Q: A methionine at the very tip of the target chain sits in the binding site. The target is cold shock protein CspA from Erythrobacteraceae: MTKYGNIRSYDSGKGSGTIAPEQGGAVLDFGKSDLQQEASTPKSGQRFSYETKQADGGKECATNLRQQEQSVRQDGKQRDQASQQQG

The starting minibinder is: MYTTVKEAQRAFDRINGILLKYAERMSKRQLAYYAMRLMMIRMDLSFIAMKVPKGSPEYKQIKNLKANIETDLKDIEKYYKQAQ

Predicted starting complex, target first:
Amino acid sequence: MTKYGNIRSYDSGKGSGTIAPEQGGAVLDFGKSDLQQEASTPKSGQRFSYETKQADGGKECATNLRQQEQSVRQDGKQRDQASQQQG
Amino acid sequence: MYTTVKEAQRAFDRINGILLKYAERMSKRQLAYYAMRLMMIRMDLSFIAMKVPKGSPEYKQIKNLKANIETDLKDIEKYYKQAQ
Repeated sequence: MTKYGNIRSYDSGKGSGTIAPEQGGAVLDFGKSDLQQEASTPKSGQRFSYETKQADGGKECATNLRQQEQSVRQDGKQRDQASQQQG
Repeated sequence: MYTTVKEAQRAFDRINGILLKYAERMSKRQLAYYAMRLMMIRMDLSFIAMKVPKGSPEYKQIKNLKANIETDLKDIEKYYKQAQ
């Protein structure tokens, strides 16, 4: 099934990062090629959906990472309603 | 008949949460029901995609959600073969 996790780190220079599963367990490694959308650099704390793949030795990595619109801290809706700024 | 990506995403998240918890114990009938629900959401997303610009963030979200639906449909098929 589709799994969800939060970005722990991303190095845009290397094109690699880690994602922490919401369901628990160890953080999973991923590469730039595992990102399904070419968007702005993944940020720590952003929520992504992903799938797991098995590498040699049974280690799990994340792939097919797809950004989710889960941040309530996006301030797009507050642009028009910022009363302190309209003063 | 979802008309926004936000509504479709919410519906998918509810179904996916149920599948994550219970798919291994579902009957063939239950798995078929949730597969049908996911296919209906996929169809709604196709209609929404006709209404949004292909380069838009909303279009990207539709594409990503459809791919997540496909992931779940493939997993349902695996459980379906093993279920009663």

How do the two meet?

A: Every structure and outcome here is computed, not measured, with binding judged from the predicted interface. Binder helices 1 and 3 flank the target's first residues. Binder Leu19, Leu20 and Tyr79 lie against target Met1, while binder Asn16, Asn68 and Asp72 hydrogen-bond to target Thr2. Helix 3 also reaches target Ser49, Glu51 and Arg66. Each round mutates the binder and is compared with the parent, the best design so far.

Q: What does Asn16→Gln do in helix 1?

A: It comes out far behind in the prediction. Asn16 touches target Thr2 and hydrogen-bonds to its backbone, whereas the variant has no reliable placement on the target. Glutamine offers the same amide one carbon further out, which may overshoot.

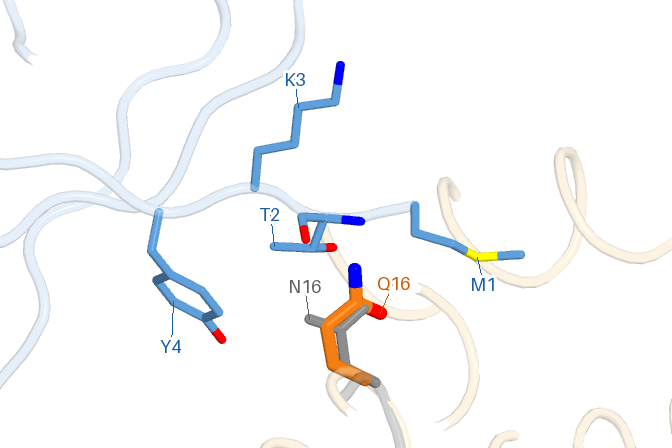
Asn16→Gln overlaid on the parent's pose near target Met1 to Tyr4, with the old side chain gray, the new one orange and target residues blue. The close-ups each come from a single predicted structure, whose polar contacts are dashed; the discussion ignores those that don't recur across predictions.

Q: And Leu19→Phe, a turn along that helix?

A: By the model, it is much less likely to bind. Leu19 rests against target Met1, and with phenylalanine no convincing complex emerges. Both are hydrophobic, so the larger, rigid ring is probably the difficulty.

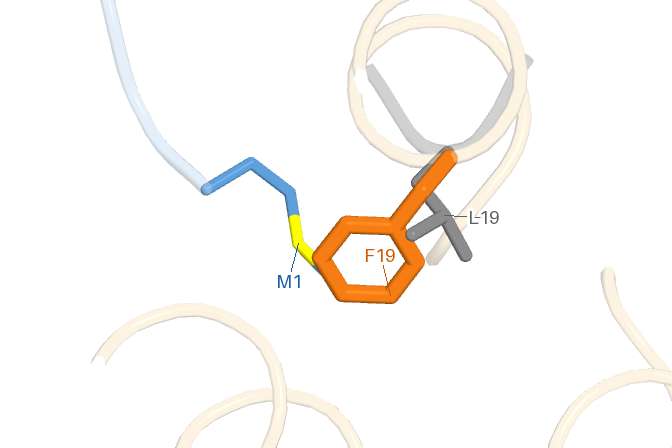
Leu19→Phe overlaid on the parent's pose beside target Met1.

Q: How about Asp13→Thr?

A: The prediction puts it about level, and the parent stays. Asp13 hydrogen-bonds to target Tyr4, while threonine makes no lasting contact. That bond therefore seems dispensable in this design.

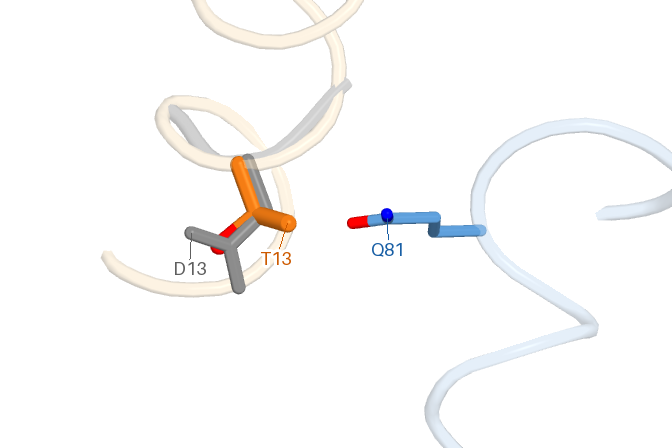
Asp13→Thr, with the parent overlaid on the new pose and target Gln81 drawn.

Q: The next round combines Asn16→Tyr, Leu20→Tyr and Asn68→Ser. What happens?

A: The combination falls far behind in the prediction. In the parent, Asn16 bonds to target Thr2, Leu20 touches target Met1, and Asn68 bonds to target Thr2, Ser49 and Arg66. The variant cannot be placed with confidence. Two added rings could crowd the site, but this round cannot separate the mutations.

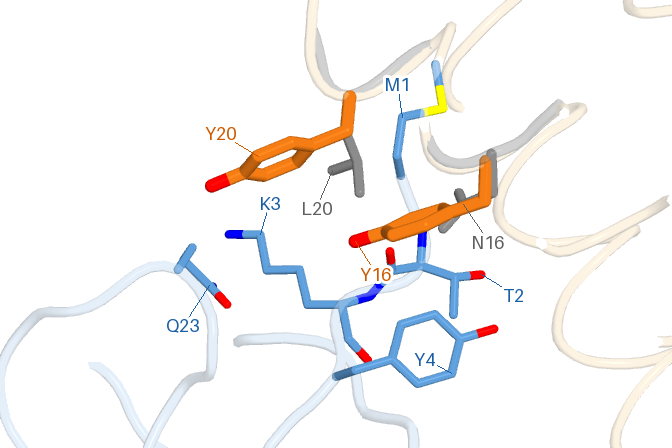
Asn16→Tyr and Leu20→Tyr overlaid on the parent's pose, with target Met1 to Tyr4 and Gln23.

Q: What about Asn64→Lys, Asn68→Glu and Thr71→Ser, all in helix 3?

A: Binding becomes far less likely, by the model, and the pose is uncertain. In the parent, binder Asn64 leans on target Arg66, and Thr71 touches and hydrogen-bonds to target Glu51. Changing both along with Asn68 may disturb this whole patch, though no single mutation can be blamed.

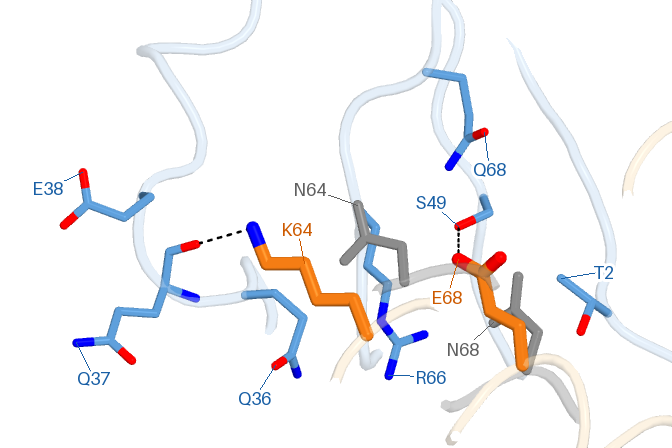
Asn68→Glu and Asn64→Lys, with target residues including Thr2, Ser49, Arg66 and Gln68.

Q: How does Ala23→Leu fare in helix 1?

A: It lands far behind the parent in the prediction. Ala23 only grazes target Met1, and the leucine variant has no dependable pose. Such light contact need not mean there is room for a larger side chain.

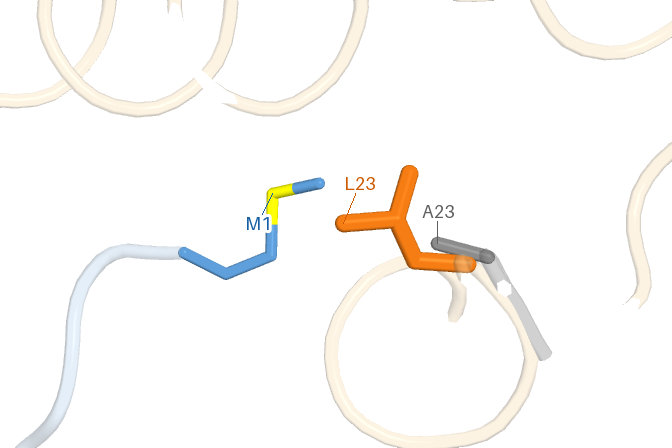
Ala23→Leu overlaid on the parent's pose next to target Met1.

Q: And Phe12→Trp, earlier in the same helix?

A: The model makes this design much less likely to bind. Phe12 lies against target Thr2, but tryptophan leaves the docking unresolved. Its double ring may be too broad for that space.

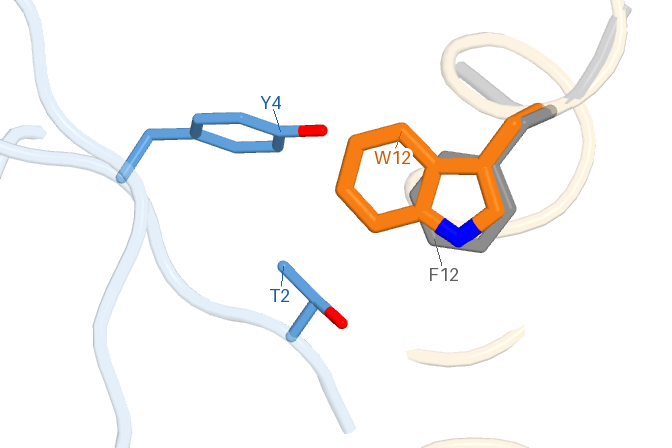
Phe12→Trp overlaid on the parent's pose near target Thr2 and Tyr4.

Q: What comes of Leu19→His, Asp75→Glu and Ile76→Val together?

A: They come out well behind in the prediction, by a large margin. All three original residues border target Met1: Leu19 presses on it, Asp75 touches it and bonds to its backbone, and Ile76 brushes it. No trustworthy pose remains. Perhaps the methionine's surroundings become too polar or change shape, but the individual effects are unknown.

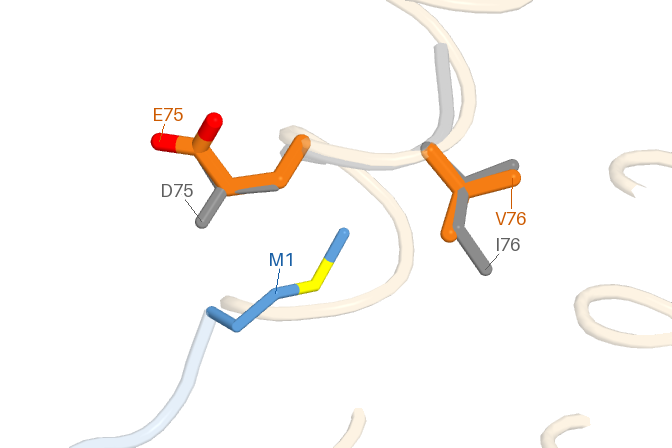
Asp75→Glu and Ile76→Val overlaid on the parent's pose around target Met1.

Q: What does Leu20→Asn do in helix 1?

A: It comes out ahead in the prediction and becomes the parent. Leucine simply touches target Met1. Asparagine keeps that contact and adds hydrogen bonds to target Lys3 and the backbone of target Thr2. An amide can pair with polar groups that leucine cannot, which plausibly outweighs the loss of binder Asn64's contact with target Arg66.

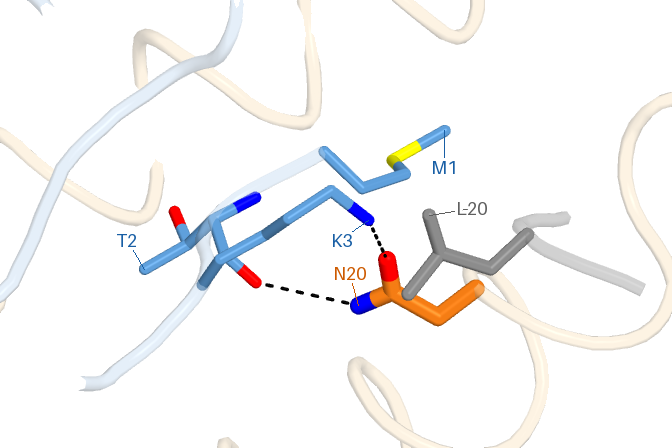
Leu20→Asn beside target Met1, Thr2 and Lys3.

Q: On that parent, what about Asn16→Gln with Pro57→Tyr and Ile76→Tyr?

A: This variant is far less likely to bind, by the model, and has no credible pose. In the parent, Pro57 and Ile76 only skim target Glu69 and Met1, respectively, while Asn16 bonds to target Thr2. Gln16 alone is a large setback in the starting design, so the tyrosines need not be responsible.

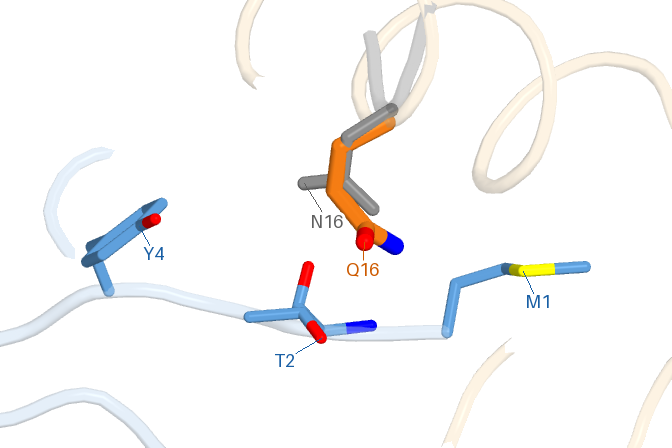
Asn16→Gln overlaid on the parent's pose near target Met1, Thr2 and Tyr4.

Q: And Asn20→Met?

A: The prediction puts it behind the parent. Methionine still touches target Met1 but loses the hydrogen bonds to target Thr2 and Lys3. This supports the idea that position 20 gains from polar bonding as well as packing.

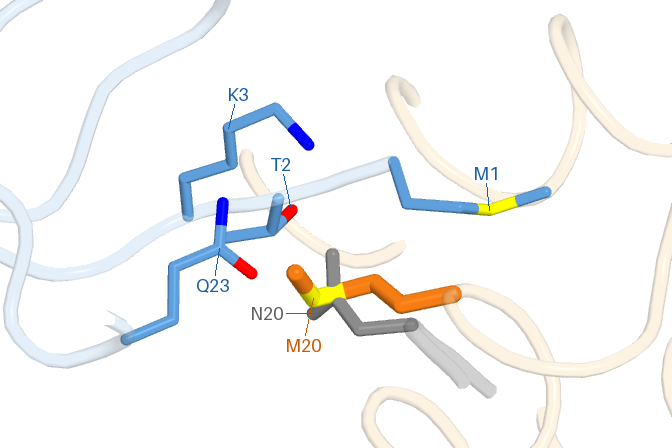
Asn20→Met, with target Met1, Thr2, Lys3 and Gln23.

Q: How does Asp75→Ser do in helix 3?

A: It is more likely to bind, by the model, and is carried forward. Like aspartate, serine touches target Met1 and hydrogen-bonds to its backbone, so a small neutral hydroxyl appears sufficient. Elsewhere, binder Asn64 gains a bond to target Gln68. The unchanged local contacts do not explain the improvement.

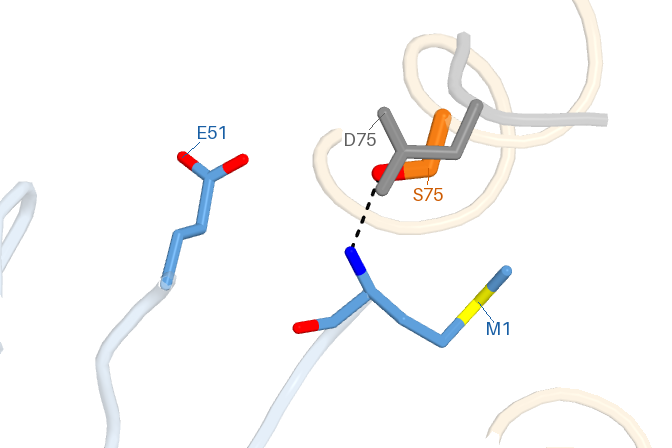
Asp75→Ser, with target Met1 and Glu51.

Q: What happens with Asn20→Leu, Asn68→Gln and Ser75→Asp?

A: That set finishes far behind in the prediction. Leu20 touches target Met1 and Lys3 without asparagine's hydrogen bonds, and Asp75 makes the same contacts as serine. Binder Gln68 keeps its hold on target Thr2 and trades bonds to target Ser49 and Arg66 for bonds to target Tyr4 and Gln68. Binder Thr71 regains a bond to target Glu51, while binder Asn64 loses its own to target Gln68. Two favorable mutations are undone at once, so the glutamine cannot be judged separately.

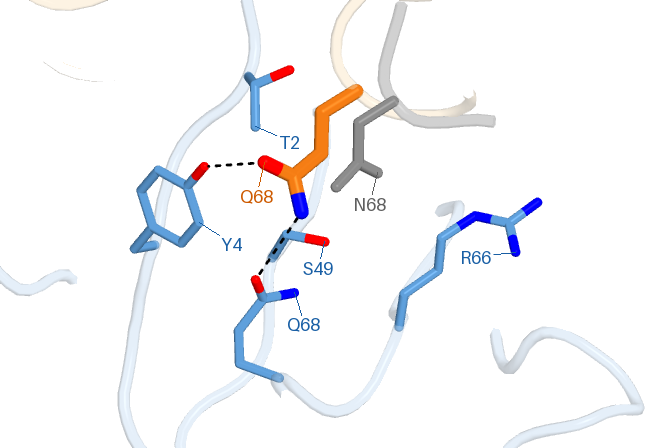
Asn68→Gln among target Thr2, Tyr4, Ser49, Arg66 and Gln68.

Q: What about Asn16→Tyr alone?

A: By the model, binding is much less likely. The parent's Asn16 bonds to the backbone of target Thr2, and with tyrosine the binder finds no settled position. A bulky ring probably cannot fit where the short amide does.

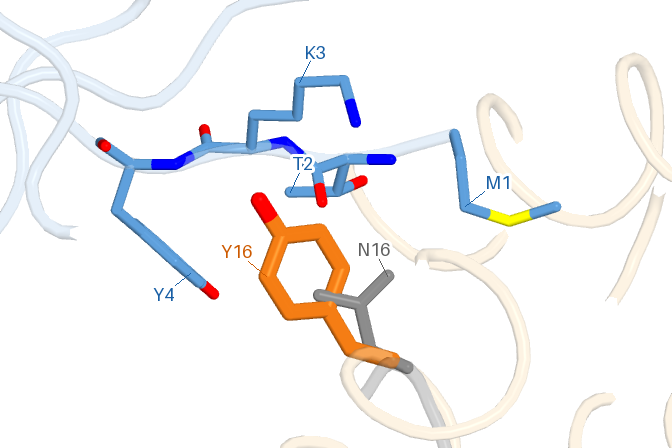
Asn16→Tyr overlaid on the parent's pose beside target Met1 to Tyr4.

Q: And Gln61→Arg, Asn68→Leu and Lys74→Arg in helix 3?

A: Together they come out ahead in the prediction, giving a new parent. Gln61 hardly reaches target Glu69, whereas Arg61 lies against it and forms a salt bridge. Lys74 has no consistent contact, but Arg74 forms a salt bridge with target Glu51. Leu68 gives up the bonds to target Ser49 and Arg66, keeps its backbone bond and packing with target Thr2, and adds packing on target Tyr4. Binder Gln9 also gains a hydrogen bond to that tyrosine. Charge pairing and hydrophobic contact may both help, but the credit belongs to the set.

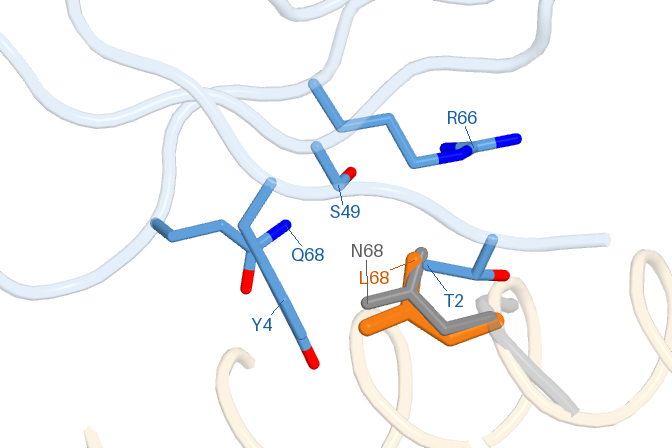
Asn68→Leu among target Thr2, Tyr4, Ser49, Arg66 and Gln68.

Q: What does Asn16→His do?

A: It drops far behind in the prediction. Asparagine's bond and packing against target Thr2 give way to an uncertain pose. Histidine can hydrogen-bond too, but like glutamine and tyrosine it is larger, which suggests a tight size limit here.

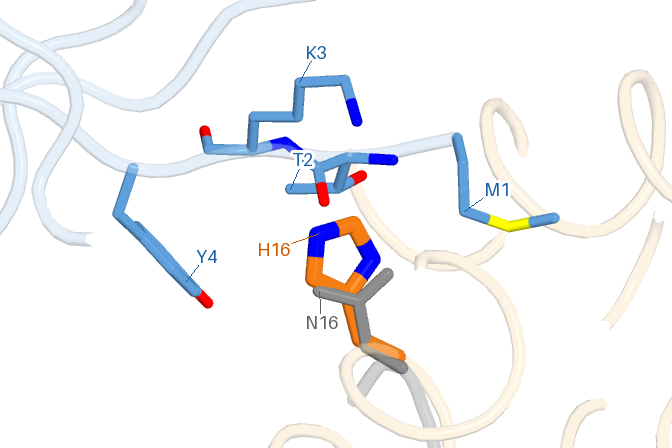
Asn16→His overlaid on the parent's pose near target Met1 to Tyr4.

Q: Which design is best overall?

A: The one carrying Leu20→Asn, Gln61→Arg, Asn68→Leu, Lys74→Arg and Asp75→Ser. It comes out far ahead of the start in the prediction, with a confidently modelled interface: MYTTVKEAQRAFDRINGILNKYAERMSKRQLAYYAMRLMMIRMDLSFIAMKVPKGSPEYKRIKNLKALIETDLRSIEKYYKQAQ

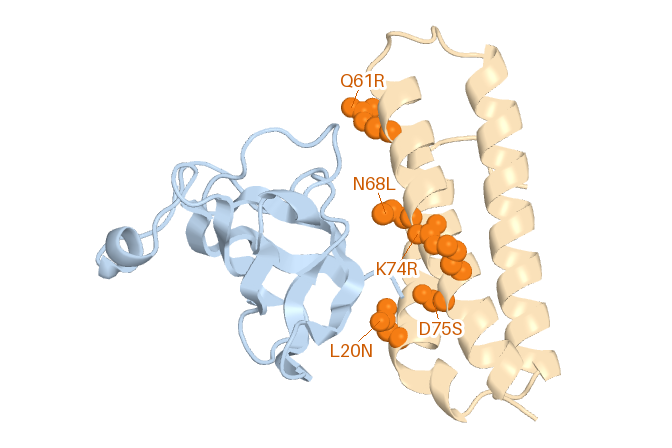
The whole final complex, with the target pale blue, the binder pale orange and side chains that differ from the start as orange spheres.

Q: So what does this target want from a binder?

A: The predictions favor a close fit around target Met1 and Thr2, with short polar side chains bonding to their backbone: binder Asn16, Asn20, Asp72 and Ser75. Binder Leu19 and Tyr79 supply packing on the methionine, and Phe12 on the threonine. Further out, the predictions favor, as a group, binder Leu68 against target Thr2 and Tyr4, with Arg61 and Arg74 facing target Glu69 and Glu51. Binder Asp13 seems less essential. They argue against purely hydrophobic side chains at binder position 20, and against enlarging binder Phe12, Asn16, Leu19 or Ala23, where even a chemically similar replacement can cost the predicted pose.